A cysteine in a surface loop is the landmark of this site. It is the residue that carries sulfur in GlpE, a bacterial thiosulfate sulfurtransferase, and here the surface around it was the target for an 81-residue helical minibinder.

The target sequence: MDNFQLLTVEQAYKLWQTDNSIVVDIRDRQSFHSAHITGAYHLTNETLNNFITQTDLDTAVMVICYHGHSSQGAAQYLVNTGFETVYSINGGFEVWSREYPHTINSLS

The starting binder: SRRVREIVEKADSMSPFEIILFMDLIINGRYEFEGEEAPALSAFSREELRELAAYLRRRGEESGAPLAFRPFPELIEELRA

Folding the sequences together gives this model.
Amino acid sequence: MDNFQLLTVEQAYKLWQTDNSIVVDIRDRQSFHSAHITGAYHLTNETLNNFITQTDLDTAVMVICYHGHSSQGAAQYLVNTGFETVYSINGGFEVWSREYPHTINSLS
Amino acid sequence: SRRVREIVEKADSMSPFEIILFMDLIINGRYEFEGEEAPALSAFSREELRELAAYLRRRGEESGAPLAFRPFPELIEELRA
């Protein structure tokens, strides 16, 4: 059966730079509003259906959470929905934001 | 335990995706219990971790989404080690 794949933050950063993928962030609203990867889609229970219907299933999806654990469950959920290529980012937003602070945006 | 029982009671009414989001809050101590912020999952007792892992394993099987839940019992087993 299909499964998601793990990426280090370095691998995810390289893919993010190509603009051939979408980052989905599953963290709570306050965390996302305070700081998120530029261009990330905030994937919540309320936006899930829209994301699934609006996004081509062959689009590469990278899922991020705080530390890289919950994103694995969400990544597998998206695989089960029919997305062909789904990644979970190891280390989560904690590691990414430390390594690549220039990519971080906020909703002000 | 009372903490795990409250978590289970709330999760029983949730969809699989809602549980995934809920677990992110629990892992990081961003969930309130009895009016106060709960400790991070790493601070749960071994009995609490065992109870939660068993629940999540069962819930994954019952929901038809066992693979999406697998990372949580695995994380919990790591914390018990």

Every structure described here was predicted, and every effect on binding was computed from those structures rather than measured.

The cysteine, C65, leads through Y66 and H67 into a target helix running from H69 past Y77. Nearby lie the target's loops around D28 and N45. The binder laid its second helix across this surface, placed R30 from the following loop beside it, and rested its fourth helix against the target's helix. Each step tested swaps on the reference, meaning the best design so far.

The first step was F17T/N28W, and with these swaps in place the reference was predicted to be much the better binder. On the binder's second helix, F17 had nestled among the target's L43, T44, N45, L48 and Y77, while N28 had leaned on Y66 and hydrogen-bonded to H67. The variant had no reliable pose. Threonine is too small to replace a phenyl ring, and tryptophan is far bulkier than asparagine, so either swap could have been responsible.

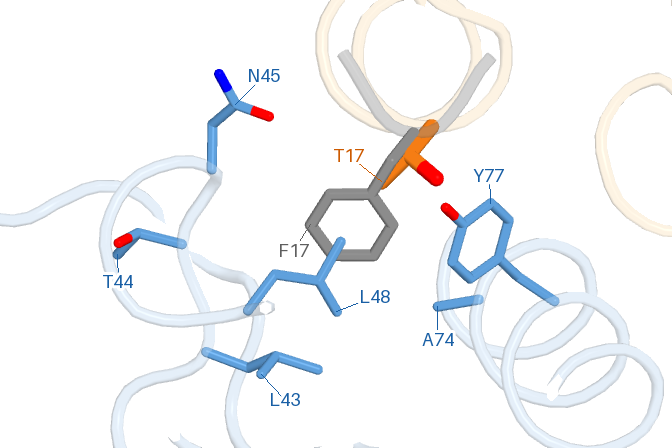
F17T on the earlier pose near the target's L43, L48 and Y77, with the old side chain gray, the new one orange and target residues blue. In every panel, a dashed line is a polar contact in that particular model; the text goes by what most predictions agree on, which may be fewer bonds.

Next came R30E, after which predicted binding deteriorated sharply. The binder's R30 had formed a salt bridge with the target's D28, hydrogen-bonded to S31 and Y66, and rested against Y66. The model could not place the variant with confidence. Glutamate would bring a negative charge up to an aspartate, probably turning an attraction into a repulsion.

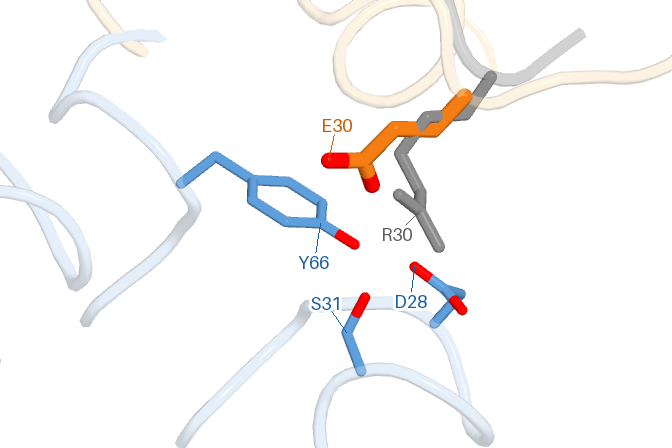
R30E on the earlier pose, with the target's D28, S31 and Y66.

For the D24F variant, expected binding fell a long way. D24, on the binder's second helix, had sat against the target's S70 and hydrogen-bonded to it, partly through backbone. S70 is near the start of a helix, where exposed backbone NH groups often welcome a carboxylate. A phenyl ring offers no such partner and needs more room, which may be why no convincing complex emerged.

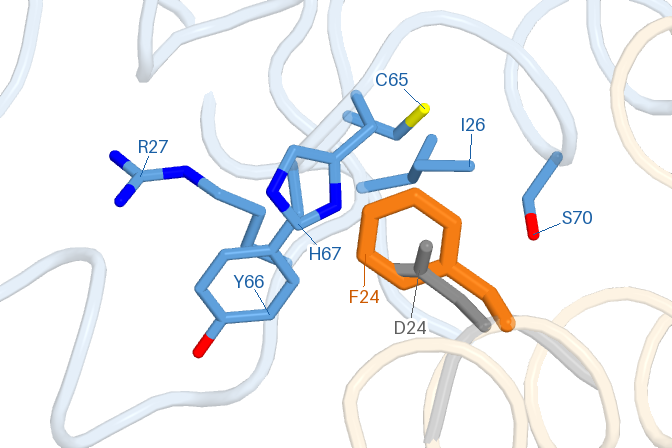
D24F on the earlier pose, among the target's C65, Y66, H67 and S70.

The model suggested that E18Y/N28Y left affinity far lower than before. The binder's E18 had hydrogen-bonded to the target's N45, and N28 to H67, so this step put large rings in place of polar contacts at both ends of the same helical face. No dependable pose remained, and the loss could not be assigned to one swap.

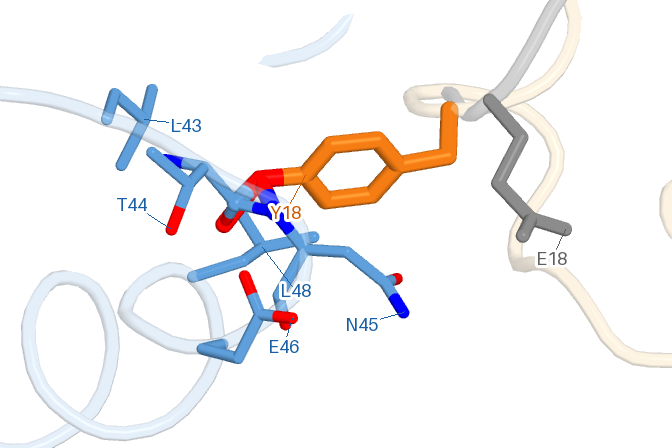
E18Y beside the target's T44, N45 and E46.

Variant M23I/L75I was predicted to be strongly affinity-lowering. M23, on the binder's second helix, had only grazed the target's S70, while L75, on the fourth, had lain against H69. Both swaps look mild, yet the binding pose became uncertain. Isoleucine branches close to the backbone and may have fitted one of these helical positions poorly, though the contacts did not reveal which.

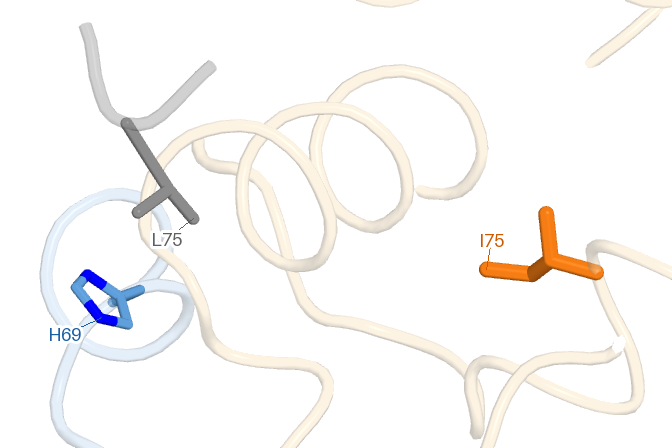
L75I on the earlier pose, next to the target's H69.

Per the model, A68N moved binding steeply downward. A68, on the binder's fourth helix, had tucked its methyl group against the target's Q76 and Y77. The variant could not be confidently docked. A plausible reading is that asparagine's polar amide was a poor match for a sheltered spot beside an aromatic ring.

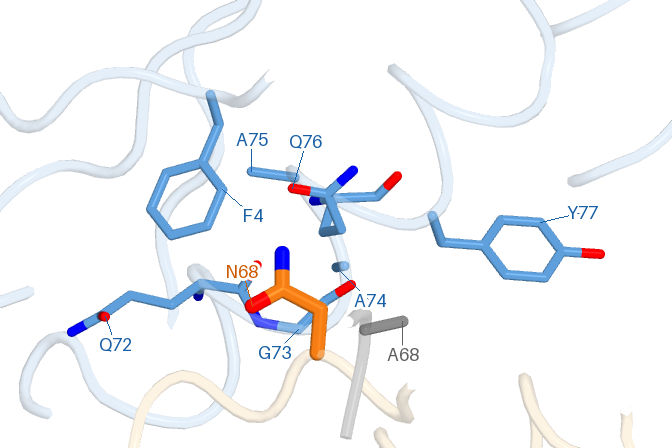
A68N on the earlier pose, facing the target's G73, Q76 and Y77.

With R50E/P66E in place, the reference was outperformed in the prediction. Neither R50, on the binder's third helix, nor P66, on its fourth, had touched the target consistently, and neither glutamate did. The contacts therefore offered no explanation, although a change in overall charge or helix behavior is conceivable. Both swaps were carried forward in the new reference.

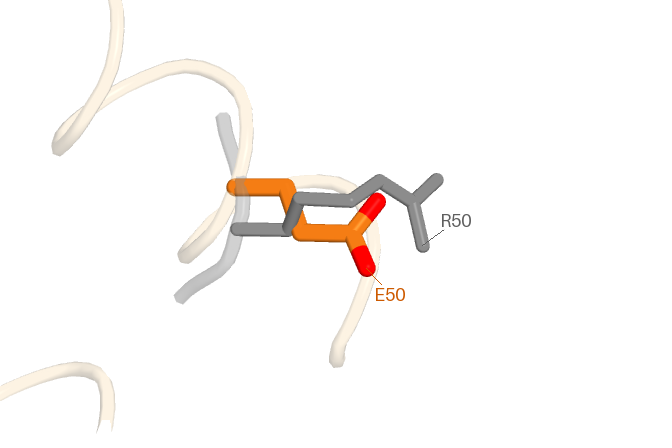
R50E, with no target residue close enough to draw.

Modelled binding after A68I improved. Isoleucine kept alanine's contacts with the target's Q76 and Y77 and also reached G73. Elsewhere the binder's I20 traded contact with Y77 for contact with S70, and D24 drew away from Y66. Glycine leaves an opening on a helix surface, and a larger nonpolar side chain probably filled it while avoiding the polarity of the asparagine tried earlier. A68I joined the reference.

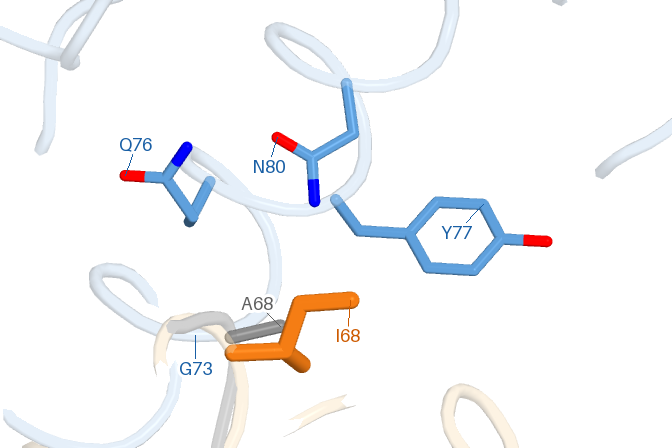
A68I against the target's G73, Q76, Y77 and N80.

For F22L, binding was predicted to deteriorate greatly. Position 22 of the binder's second helix had no lasting contact with the target as either residue, but the backbone hydrogen bond between the binder's D24 and the target's S70 disappeared. F22 may have supported the helix from behind, so that shrinking it disturbed the binding face.

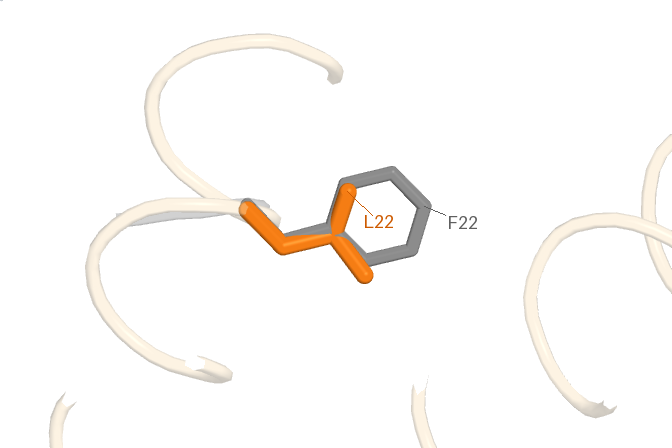
F22L, with no target residue within drawing range.

The model suggested that A40P left affinity about where it was. This binder loop position stayed clear of the target before and after, and the only contact change was that D24 touched the target's Y66 again. The loop apparently tolerated proline without benefiting from it, and the swap was not kept.

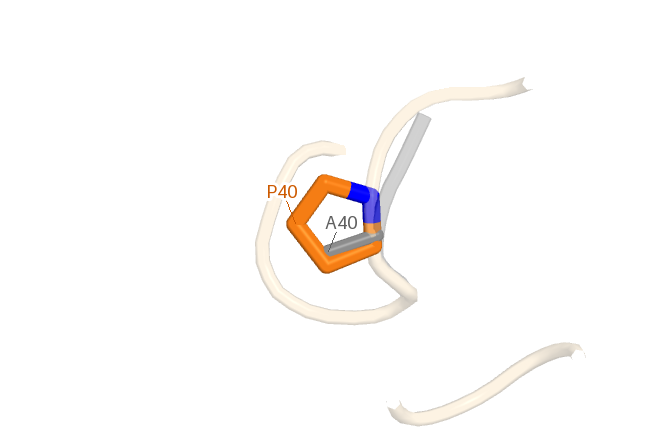
A40P, with no target residue near enough to appear.

Variant P71Q came out of the prediction as heavily affinity-lowering. P71, on the binder's fourth helix, had rested on the target's Q72, whereas glutamine hydrogen-bonded to H69 instead. D24 regained Y66, but the binder's I20 and F72 both lost touch with S70. The new hydrogen bond seemingly could not make up for the close fit around a compact, rigid proline.

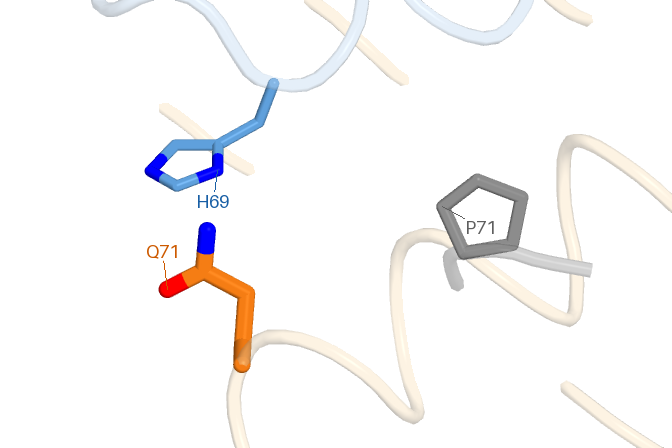
P71Q and the target's H69, with the old binder laid onto the new pose.

Per the model, L67Y/L75F sent binding far below the reference. On the binder's fourth helix, the new Y67 kept the contact with the target's Q76 and added Y77, while F75 still met H69. D24 also touched Y66 again. However, I20 left S70, I68 left G73, and D24 lost its backbone hydrogen bond to S70. One or both rings may have propped the binder away from the center of the site.

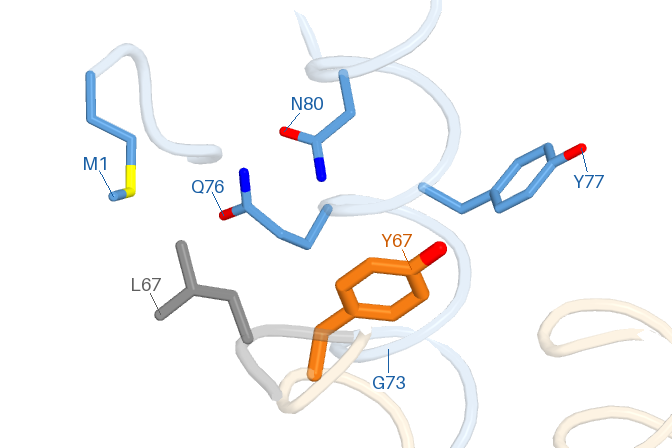
L67Y near the target's Q76, Y77 and N80.

With E18I, the reference was expected to remain by far the better binder. Isoleucine could not reproduce the hydrogen bond from the binder's E18 to the target's N45, and the model found no trustworthy pose. Since this swap came alone, it showed that position 18 mattered in its own right, perhaps because a branched, greasy side chain suited that polar edge badly.

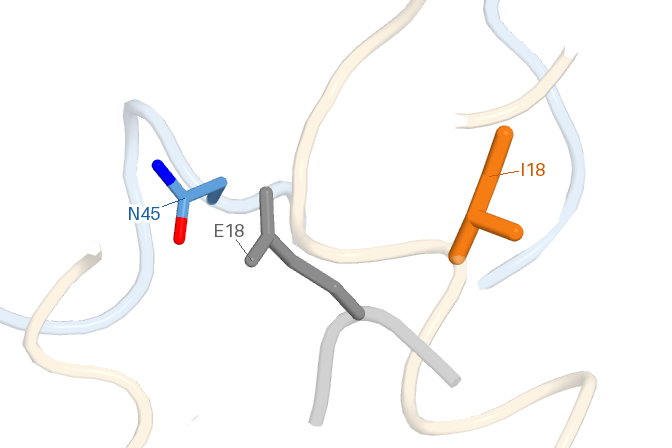
E18I beside the target's N45.

Computed binding after I68S deteriorated badly. The binder's I68 had covered the target's G73, Q76 and Y77, and serine held on to none of them. L67 also lost Q76, I20 lost S70, and D24 lost its backbone hydrogen bond to S70 while regaining Y66. Alanine had been workable here and isoleucine better, while asparagine and serine both fared poorly, which pointed to nonpolar character first and size second.

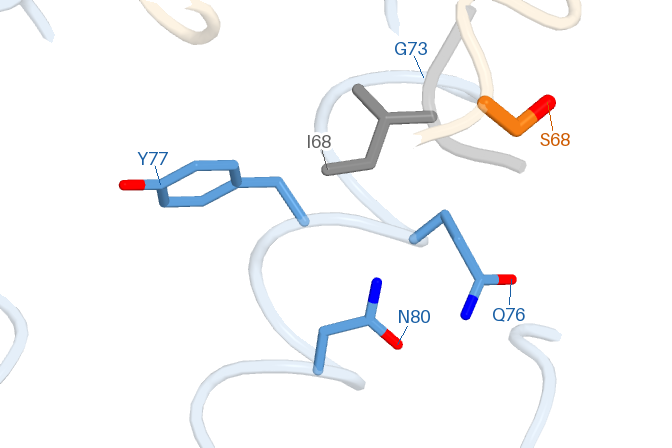
I68S opposite the target's G73, Q76 and Y77.

For the N28R variant, modelled binding dropped a great deal. The binder's N28 had fitted against the target's Y66 and hydrogen-bonded to H67. Arginine found no stable contact, and the binder shifted its pose. Together with the earlier tryptophan and tyrosine variants, each of which carried another swap, this suggested a position best served by a short polar side chain.

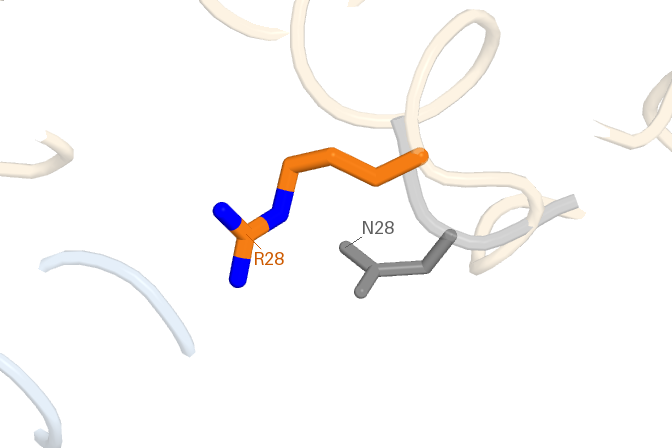
N28R, with the old binder laid onto the new pose and no target residue close enough to draw.

The model suggested that F17W left affinity roughly unchanged. Tryptophan kept the contacts of the binder's F17 with the target's L43, N45, L48 and Y77 and extended to I26 and A74, while I20 recovered Y77. Next door, though, E18 lost its hold on N45, hydrogen bond included. The pocket had room for a larger ring, but the gain and the loss may have cancelled. The reference kept F17.

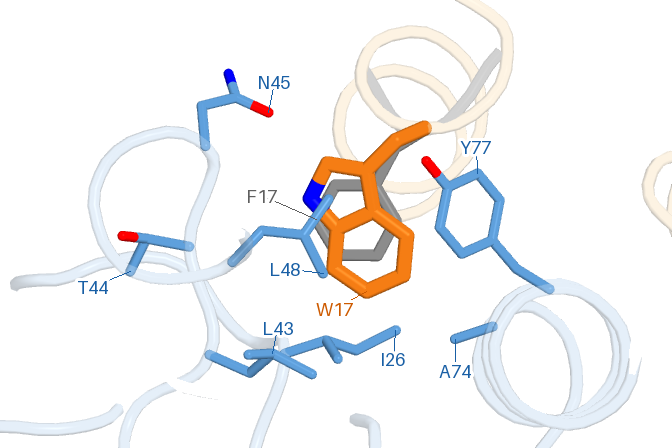
F17W among the target's I26, L43, L48, A74 and Y77.

Variant R80L was predicted to be affinity-enhancing. Position 80, near the end of the binder's fourth helix, made no regular contact with the target as arginine or leucine, so the interface did not account for the gain. Like the R50E/P66E step, it made the binder more negative, though that link was untested. R80L entered the reference.

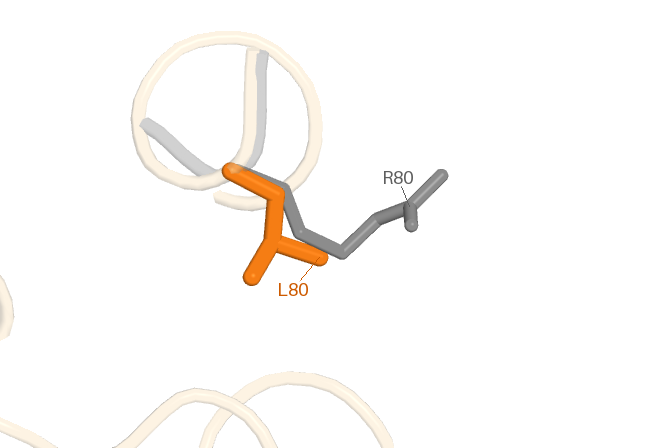
R80L, with no target residue close enough to show.

Per the model, I20V moved binding upward. On the binder's second helix, valine touched the same target residues as isoleucine had: S70, G73 and A74. Those small residues form a shallow surface, and trimming one carbon may have let the helices sit together more comfortably, although the contacts could not confirm it. I20V was carried forward.

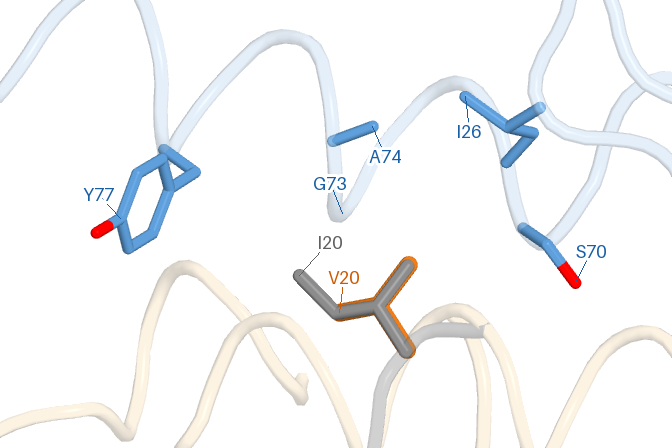
I20V over the target's S70, G73 and A74.

With E18Y/R30H, the reference was predicted to be the much stronger binder. The binder's Y18 still touched the target's N45 but made no hydrogen bond to it. H30 stayed against Y66 but lost the contact and salt bridge with the target's D28, as might be expected of a shorter, mostly uncharged side chain. The backbone hydrogen bond between D24 and S70 went too. Either swap, or both, could have caused the decline.

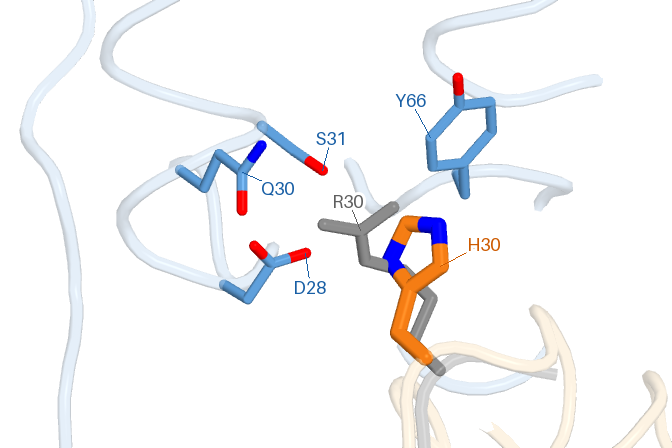
R30H near the target's D28, S31 and Y66.

The best design overall therefore carried I20V/R50E/P66E/A68I/R80L. It had a confidently modelled interface and was predicted to bind far better than the start.

Its sequence: SRRVREIVEKADSMSPFEIVLFMDLIINGRYEFEGEEAPALSAFSREELEELAAYLRRRGEESGAELIFRPFPELIEELLA

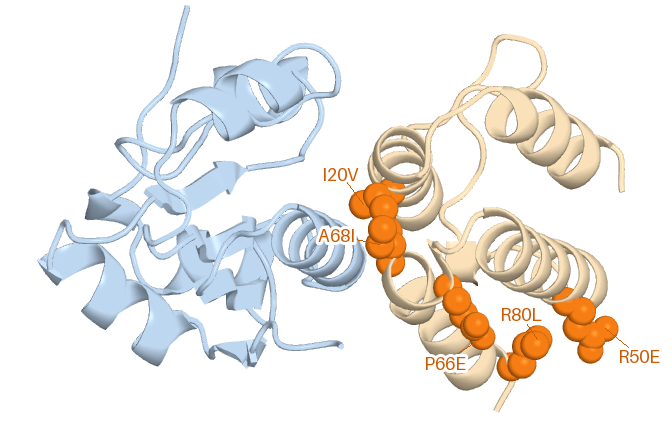
The final complex, with the target pale blue, the binder pale orange and side chains that differ from the start as orange spheres.

For this target, the predictions favor a nonpolar patch bordered by well-placed polar side chains. Binder position 17 suits an aromatic ring, phenylalanine or tryptophan, against the target's L43, L48 and Y77. Position 20 suits a compact valine over G73 and A74, and position 68 a nonpolar isoleucine against G73, Q76 and Y77. L21, L25, L67, P71, F72 and L75 complete the binder's packing.

On the polar side, they favor aspartate at binder position 24 for the target's S70, asparagine at 28 for H67, arginine at 30 for D28, and glutamate at 18 for N45. The backbone hydrogen bond between D24 and S70 deserves particular care, since every variant seen to lose it was predicted to bind far worse. They argue against bulky or greasy replacements for these polar residues, a negative charge facing the target's D28, and polar side chains at binder position 68. They also favor keeping the binder's P71 and F22, even though F22 makes no steady contact with the target.